# A nanobody at the loops of a bacterial CoA-binding protein

The target was a bacterial CoA-binding protein: MKMNPEAYGKIAVIGVSGDASKYGHRIFRELLNAGYPVNGVNPKGGFVLGRHIYKNLEDLEPRPDLVITVIPPEATEKIVEQCNKLGIKTIWMQPGSESPKAEKKALEYGIRAVTACFMVKEGLW

The starting binder was a nanobody (VHH) of 112 residues: EVQLVESGGGLVQAGGSLRLSCVASGIDVSKYEMAWYRQPPGNERDWVATIYRGSTYYADSVKGRFTVSRDNAKNTLYLQMNSLEPEDTATYYCWDNKSEIWGQGTLVTVSS

The two are predicted to dock like this:
């Protein structure tokens, strides 16, 4: 099966840290290696795998087409609000990041919310 | 439409220096994350250096020898390479975060 890394447009992974043992770091690394156009976001900022880590979703230019959350559920709720303000229409909530409140808000805002592992869906895991 | 054109590659003796240029159009180099990568013959593309606003970052293998910079008036990204080693032999590519495109590359050959 051939992957099409550009099929989702620009991707933002929320929850990328310098700690290589964490899922956010691993997801970011593997998307980069597979050629996906991806940026990492973490309020602490930083530098990971040759890339600047942006402190805020709104700092990304161009605006991402897909947001992937790898953060605690209560933080995901805030990301949905930001997606609405920025006009981002798709959010993927990784296992452990999903929130019923966030899903409800996404629906109210017309944002497509997916609660699944993006990496499994794309055949990378 | 973003276009990146690398130049300045060539043959140089070990211990020498080269300055690579990446002239950009369709993007303001002062606003976006920009990077240099290199692909040694027969090997994978490796990250070399990144610049974003006031921050610069370097791969361990080039730290202290290479400097990334830009000239906003010329919309150009630079890589100053000093103390070159044969292991630095590669095609060097400029990259931008806005479009995710690569330039055509410029070949650097470091002879012993």
């Amino acid at each position: 099966m051939k992957m099409n890394p550009e099929a989702y447009g620009k991707i933002a992974v929320i929850g990328v840290s310098g700690d290589a043992s964490k899922y956010g770091h691993r997801i970011f690394r593997e998307l980069l290696n597979a050629g996906y156009p991806v940026n990492g976001v973490n309020p602490k900022g930083g530098f990971v795998l040759g890339r600047h880590i942006y402190k805020n979703l709104e700092d990304l230019e161009p605006r991402p087409d897909l947001v992937i959350t790898v953060i605690p559920p209560e933080a995901t709720e805030k990301i949905v609000e930001q997606c609405n303000k920025l006009g981002i229409k798709t959010i993927w909530m990784q296992p452990g990041s999903e929130s019923p409140k966030a899903e409800k808000k996404a629906l109210e805002y017309g944002i497509r919310a997916v609660t699944a592992c993006f990496m499994v869906k794309e055949g990378l895991w | 439409e973003v276009q990146l054109v690398e130049s300045g590659g060539g043959l140089v003796q070990a211990g020498g220096s080269l300055r690579l240029s990446c002239v950009a159009s369709g993007i303001d180099v002062s606003k976006y994350e920009m990077a240099w990568y290199r692909q040694p013959p027969g090997n994978e593309r490796d990250w070399v250096a990144t610049i974003y606003r006031g921050s610069t970052y370097y791969a361990d293998s080039v730290k202290g020898r290479f400097t990334v910079s830009r000239d906003n008036a010329k919309n150009t990204l630079y890589l100053q390479m000093n103390s070159l080693e044969p292991e630095d032999t590669a095609t060097y590519y400029c990259w931008d975060n806005k479009s995710e495109i690569w330039g055509q590359g410029t070949l650097v050959t470091v002879s012993s």

Nothing here was measured in a laboratory: structures and binding outcomes alike were computed. Numbering runs sequentially along each chain, without an antibody numbering scheme.

The site lay mostly in target loops. In the middle were target Arg51, His52 and Tyr54, which offered a positive charge, rings and hydrogen-bonding groups. Facing them were binder Glu33 from CDR1, Tyr52 from CDR2, and Trp95 and Asn97 from CDR3. On one flank, target Phe47 and Gly50 met the binder's framework Trp47 and its CDR2 residues Thr50 and Tyr57. Elsewhere, target Lys10, Pro37 and Asn39 met CDR3, and target Glu61 lay against Tyr32 of CDR1.

Each mutant was made from the baseline, meaning the best design so far, and compared with it. All swaps were in the binder.

## The polar center and the Phe47 flank

The first mutant combined Tyr32Gln and Asn97Gln. I'd call it a loser by a wide margin for predicted binding. Binder Asn97 had hydrogen-bonded to target Lys10, Asn39, Arg51 and Tyr54. Gln97 kept the bond to Asn39 and a backbone bond to Lys10, but lost Arg51 and Tyr54, while Gln32 gave up the tyrosine's contact with target Glu61. Glutamine carries the same amide as asparagine one carbon farther out, which may have misplaced it at position 97, although the effects of the two swaps could not be separated.

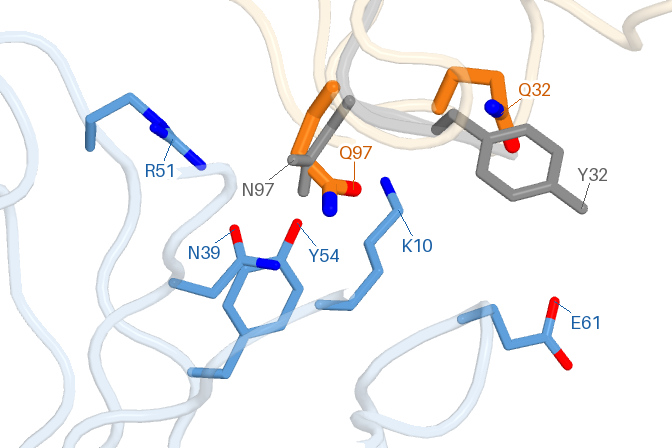
Asn97Gln and Tyr32Gln near target Lys10, Asn39, Arg51, Tyr54 and Glu61, with old side chains gray, new ones orange and target residues blue. Here and below, any dashes link polar atoms that lie close in one sampled model; the text goes by what most predictions agree on, which may be fewer bonds.

The Tyr57Leu mutant was predicted to bind much less tightly than the baseline. The tyrosine had rested on target Phe47 and hydrogen-bonded to target His52. Leucine still reached Phe47 and also touched target Gly50, but had no group for that bond. Its binder neighbors changed too: Thr50 and Ser55 gained contact with Phe47, whereas Trp47 lost both that contact and its bond to the Gly50 backbone. A branched aliphatic chain apparently supported this flank less well than a flat phenol ring.

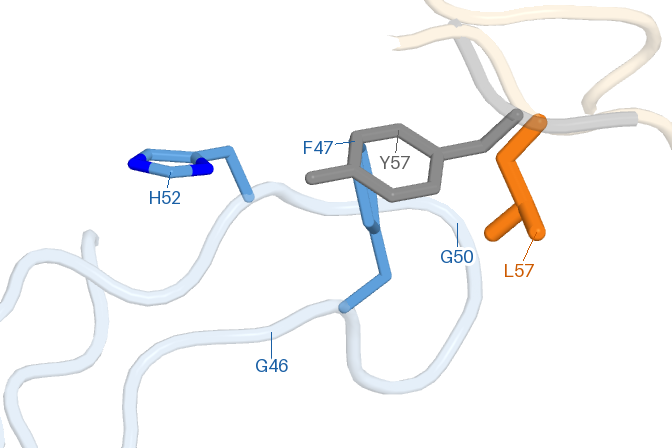
Tyr57Leu beside target Gly46, Phe47, Gly50 and His52.

Introducing Glu33Met, Tyr52His and Asn97Trp together sharply decreased predicted affinity. Binder Glu33 had formed a salt bridge with target Arg51 and hydrogen bonds to target Tyr54 and the His52 backbone, while binder Tyr52 lay against those last two residues. The mutant could not be placed reliably on the target, so its contacts were unknown. Trading a carboxylate and a small amide for largely nonpolar groups plausibly left the target's polar groups without partners.

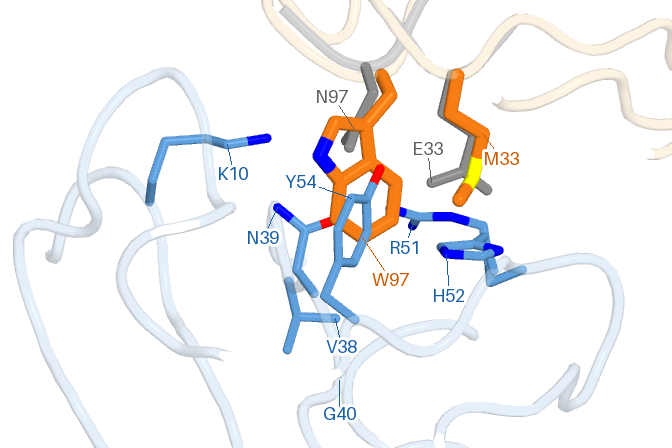
Asn97Trp and Glu33Met, laid onto the baseline's pose, near target Lys10, Asn39, Arg51, His52 and Tyr54.

Next came Glu33Lys, Tyr52Ile and Asn97Pro, which I'd call a heavy loser for modelled binding. No dependable bound arrangement emerged, and each swap was chemically suspect. Lysine put a positive charge where the binder had paired with target Arg51, isoleucine removed the ring beside target His52 and Tyr54, and proline lacked both asparagine's side-chain amide and a backbone NH.

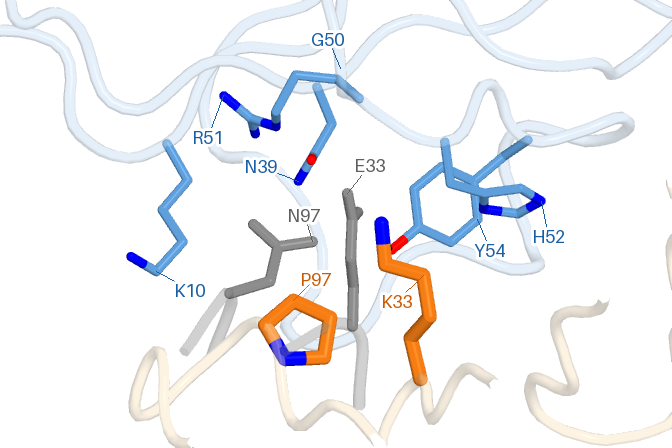
Glu33Lys and Asn97Pro near target Lys10, Asn39, Arg51, His52 and Tyr54.

The mutant carrying Tyr32Trp and Tyr57Phe bound far more weakly than the baseline in the prediction, and its position on the target was uncertain. Both swaps preserved an aromatic ring, but tryptophan added bulk beside target Glu61, and phenylalanine lacked the hydroxyl suited to bonding with target His52. Either could have been responsible. Staying within a chemical family did not guarantee a small effect.

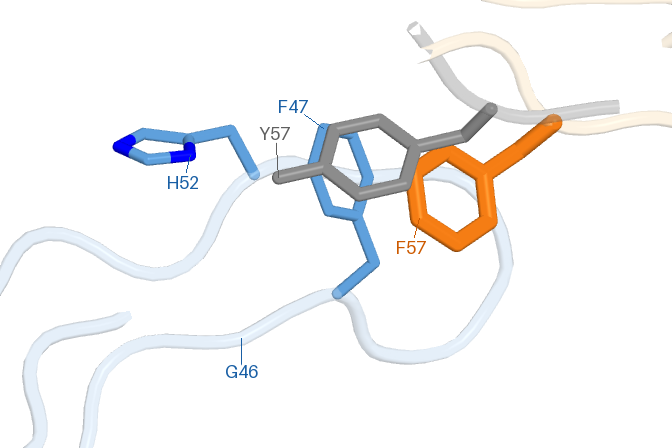
Tyr57Phe beside target Gly46, Phe47 and His52.

Introducing Asp28Thr and Thr50Val increased the computed affinity. Binder position 28 had no lasting target contact before or after. Thr50 had hydrogen-bonded to the backbone of target Gly50, whereas Val50 sat against target Phe47, and binder Trp47 also lost its bond to Gly50. Valine is nearly threonine's shape, with a methyl in place of the hydroxyl, so nonpolar contact with the ring may have been worth more than those bonds. Neither swap was tested alone, and both entered the baseline.

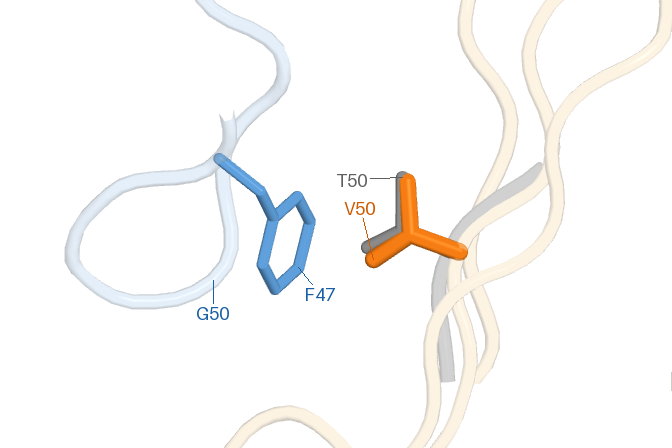
Thr50Val beside target Phe47 and Gly50.

## CDR3 along Arg51, Lys10 and Pro37

I'd call the combination of Val50Asn, Trp95Lys and Lys98Glu a severe loser for predicted binding. In the baseline, Val50 touched target Phe47, Trp95 lay against target Arg51, and Lys98 only grazed target Lys10 and Pro62. The mutant gave no trustworthy complex. An indole face is a good partner for arginine's flat, charged group, whereas lysine would tend to repel it, so that swap was one plausible cause. A polar asparagine beside Phe47 was another.

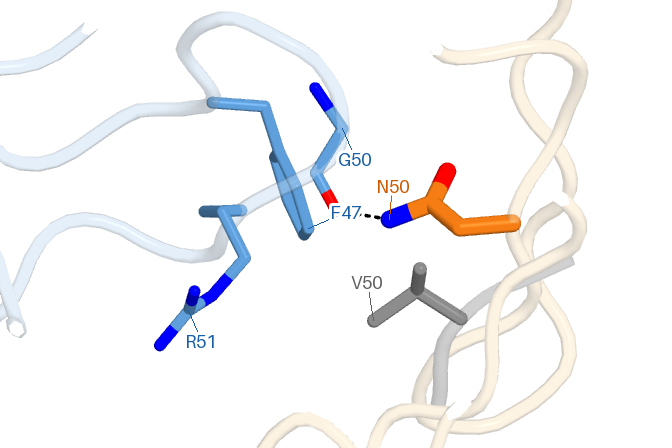
Val50Asn near target Phe47, Gly50 and Arg51.

With Asn97Asp and Glu100Gln, the binder was expected to hold the target much less tightly than the baseline did. These swaps preserved shape while moving a negative charge from position 100, which had paired with target Lys10, to position 97, amid target Asn39, Arg51 and Tyr54. The modelled complex was too uncertain to inspect. Aspartate's side chain cannot donate a hydrogen bond as asparagine's can, which might have disrupted that network.

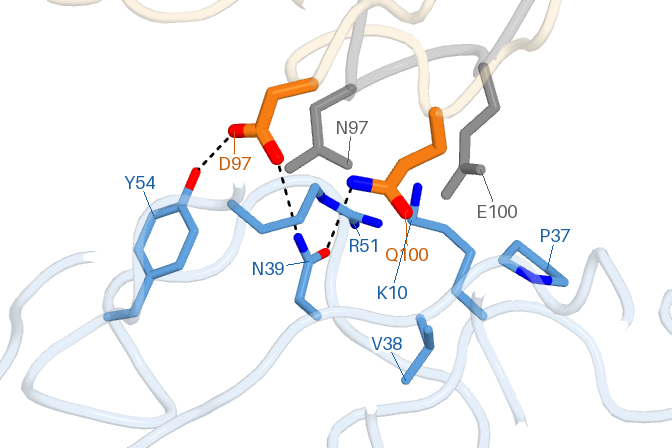
Asn97Asp and Glu100Gln near target Lys10, Pro37, Asn39, Arg51 and Tyr54.

Introducing Glu100Gln alone raised predicted affinity, and the swap was carried forward. Gln100 gave up the salt bridge to target Lys10, stayed against target Pro37 and gained a hydrogen bond to the backbone of target Val38. Unlike a carboxylate, an amide can donate to a backbone carbonyl, which may explain the gain. It came despite the loss of binder Tyr57's bond to target His52 and binder Asn97's backbone bond to Lys10. This result also pointed to Asn97Asp as the damaging swap in the preceding pair.

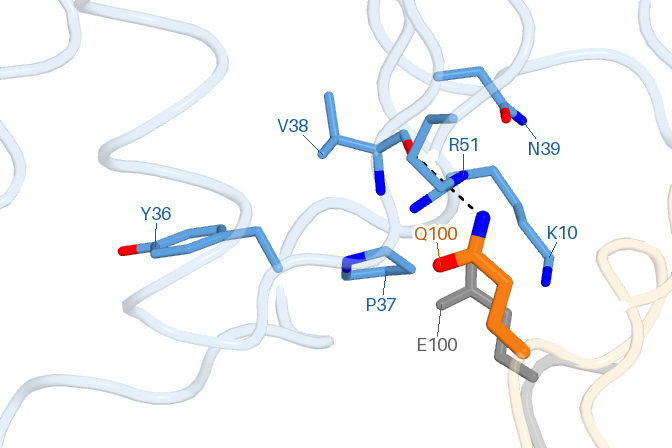
Glu100Gln near target Lys10, Tyr36, Pro37, Val38 and Asn39.

## CDR1 and the surroundings of Arg51

I'd call Glu33Phe with Trp95Asp a substantial loser for computed binding. Both original residues had engaged target Arg51, one through charge and the other through its ring. The mutant still offered an acid and an aromatic group, in exchanged positions, yet found no convincing fit. This suggested that the placement of those groups mattered as well as their presence.

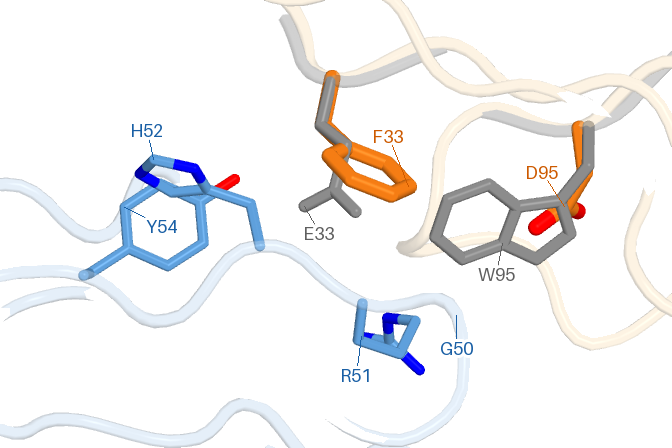
Glu33Phe and Trp95Asp, laid onto the baseline's pose, near target Gly50, Arg51, His52 and Tyr54.

The Lys31Val mutant was predicted to bind far less tightly than the baseline. Binder Lys31 had made no persistent contact with the target, yet the mutant lacked a well-defined binding position. The contacts did not explain this result. An indirect effect on the shape of CDR1 was possible but unproven.

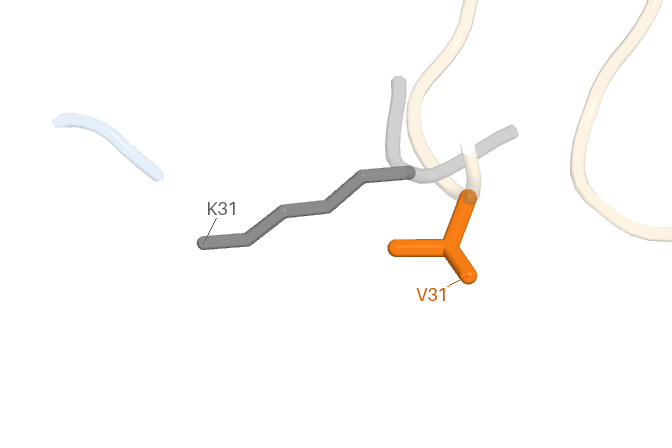
Lys31Val, with no target residue close enough to be drawn.

Introducing Tyr32Val and Trp95Leu greatly lowered modelled affinity. The two rings had lain against target Glu61 and Arg51, respectively, and where their replacements sat could not be established. Smaller aliphatic chains would probably cover less of the target, and leucine could not offer the arginine a cation–π interaction. How the loss divided between the swaps remained unknown.

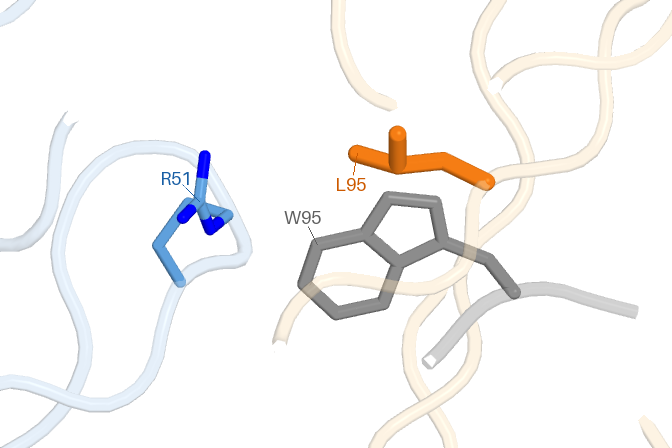
Trp95Leu beside target Arg51.

Glu33Asp and Val50Ile made a pair I'd call a decided loser, with far weaker predicted binding and no reliable placement. Aspartate kept the charge but was one carbon shorter, perhaps too short to reach target Arg51, Tyr54 and the His52 backbone at once. Isoleucine added a carbon beside target Phe47 and might have crowded it. Either small change in size, or both together, could have spoiled the fit.

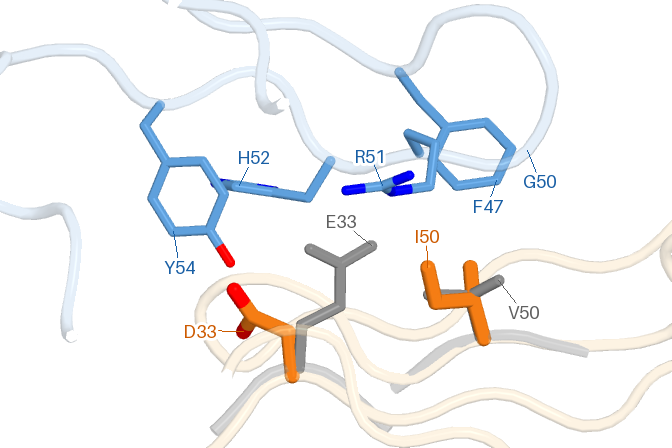
Glu33Asp and Val50Ile, laid onto the baseline's pose, near target Phe47, Gly50, Arg51, His52 and Tyr54.

The Tyr32Gly mutant was computed to bind much more weakly than the baseline. Removing the ring ended this position's contact with target Glu61, and binder Lys98 came to lie against that glutamate instead. In this sequence the lysine apparently did not make up for the loss. Glycine may also have made CDR1 more flexible.

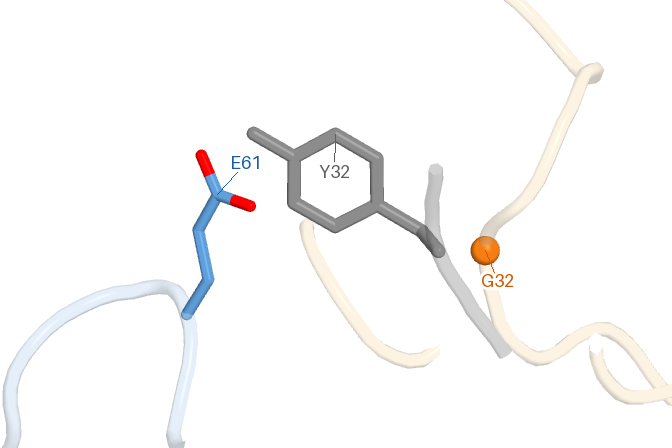
Tyr32Gly beside target Glu61.

Introducing Glu33Tyr and Trp95Asp caused a large drop in predicted affinity and left the complex unresolved. The mutant resembled the earlier Glu33Phe and Trp95Asp pair, with a hydroxyl added to the ring. That group could in principle form hydrogen bonds, but it could not restore the original salt bridge to target Arg51. Because both mutants shared Trp95Asp, neither isolated the cost of a ring at position 33.

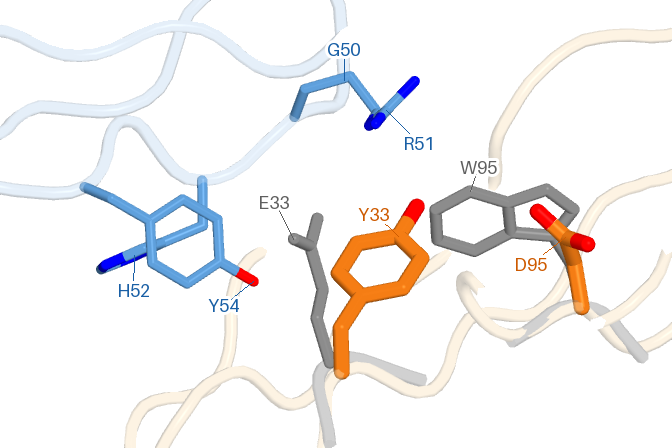
Glu33Tyr and Trp95Asp, laid onto the baseline's pose, near target Gly50, Arg51, His52 and Tyr54.

## From Asn39 across to Glu61

I'd call Asn97Trp on its own a major loser for expected binding. Binder Asn97 had linked target Asn39, Arg51 and Tyr54 through hydrogen bonds, and with tryptophan there, no credible bound structure appeared. The indole was probably too large for the space and unable to reproduce the amide's mix of donor and acceptor. As a single swap, this gave direct support to the importance of position 97.

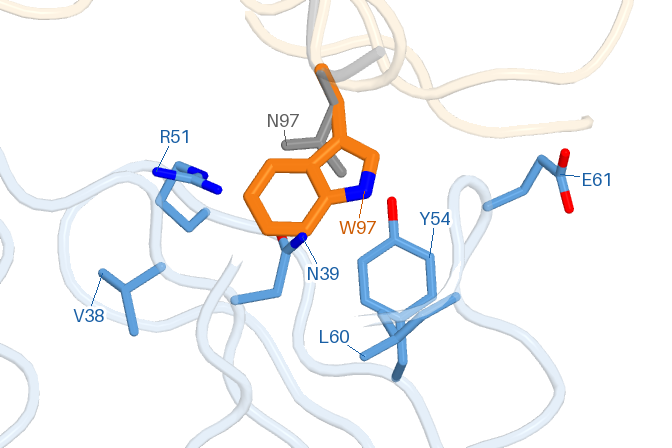
Asn97Trp, laid onto the baseline's pose, near target Asn39, Arg51, Tyr54, Leu60 and Glu61.

The mutant with Asn97Trp, Ser99Asn and Gln100Tyr also bound far less tightly than the baseline in the model, with no settled orientation. Binder Ser99 had only brushed target Lys10, while Gln100 had engaged target Pro37 and Val38. Changing these neighbors did not rescue the tryptophan. Since that swap was already enough for a large loss, little could be inferred about the other two.

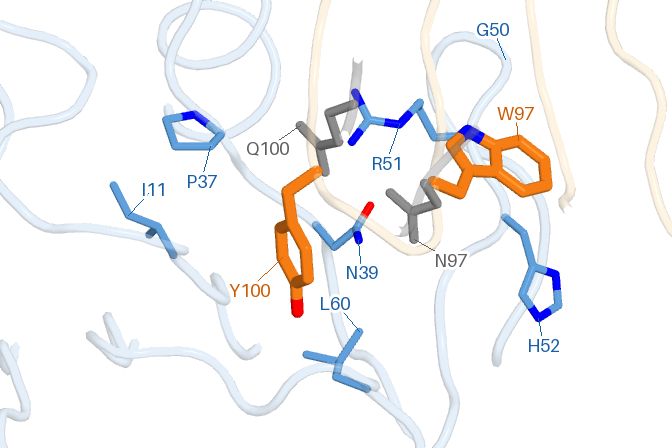
Gln100Tyr and Asn97Trp near target Ile11, Pro37, Asn39, Arg51 and Leu60.

Introducing Lys31Val, Tyr32Gly and Lys98Arg together increased predicted affinity, and all three swaps were kept. Neither Val31 nor Gly32 held a stable contact with the target. Arg98 retained the backbone hydrogen bond that Lys98 had made to target Lys10 and also lay against target Glu61, formerly the partner of Tyr32. Binder Gln100 lost its bond to target Val38.

Both CDR1 swaps had been very costly alone, so the effects were not additive. Arginine's broad, positive end may have suited the acidic Glu61 once the tyrosine was gone. However, Lys98 had also reached Glu61 in the Tyr32Gly mutant, so the contact alone did not explain the gain. Lys98Arg was never isolated, and the credit belonged to the combination.

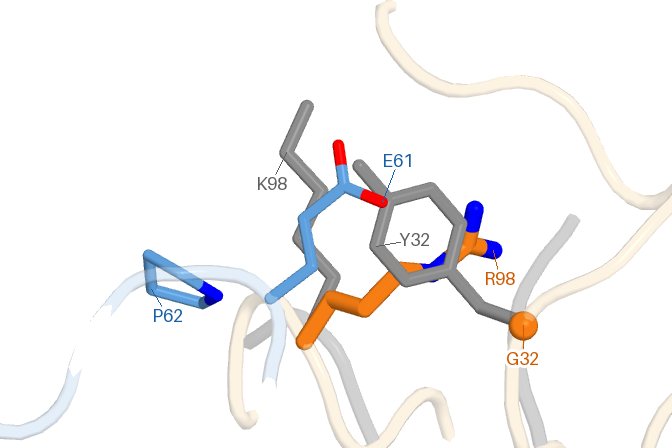
Lys98Arg and Tyr32Gly beside target Glu61 and Pro62.

## The whole interface

That mutant was the best design overall: EVQLVESGGGLVQAGGSLRLSCVASGITVSVGEMAWYRQPPGNERDWVAVIYRGSTYYADSVKGRFTVSRDNAKNTLYLQMNSLEPEDTATYYCWDNRSQIWGQGTLVTVSS

It carried Asp28Thr, Lys31Val, Tyr32Gly, Thr50Val, Lys98Arg and Glu100Gln. Its predicted binding was far better than that of the starting nanobody, and its interface was modelled with confidence.

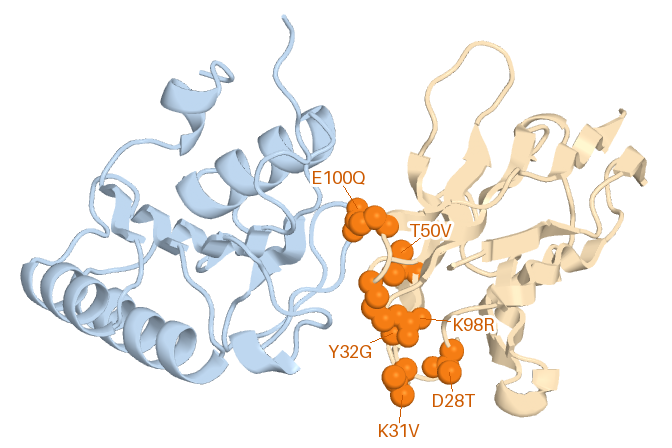
The whole final complex, with the target pale blue, the binder pale orange and side chains that differ from the start shown as orange spheres.

At the center, the predictions favored keeping the original, closely matched side chains. Binder Glu33 supplied a carboxylate for target Arg51, Tyr54 and the His52 backbone, and Asn97 supplied a short amide among target Asn39, Arg51 and Tyr54. Binder rings flanked them, with Trp95 on target Arg51 and Tyr52 on target His52 and Tyr54. The evidence was firmest for Asn97, since positions 33, 52 and 95 changed only alongside other swaps.

Around target Phe47, the favored binder offered Trp47, a small nonpolar Val50, and Tyr57, which in the final model again hydrogen-bonded to target His52. Along CDR3, the predictions preferred neutral Gln100 to glutamate beside target Pro37, and favored Arg98 against target Glu61 in the company of Val31 and Gly32.

The predictions argued against extra length, bulk or charge at binder position 97, against replacing the acid and indole beside target Arg51, and against leucine at position 57. They also disfavored taking Lys31Val or Tyr32Gly singly, so those swaps were best kept as a set with Lys98Arg.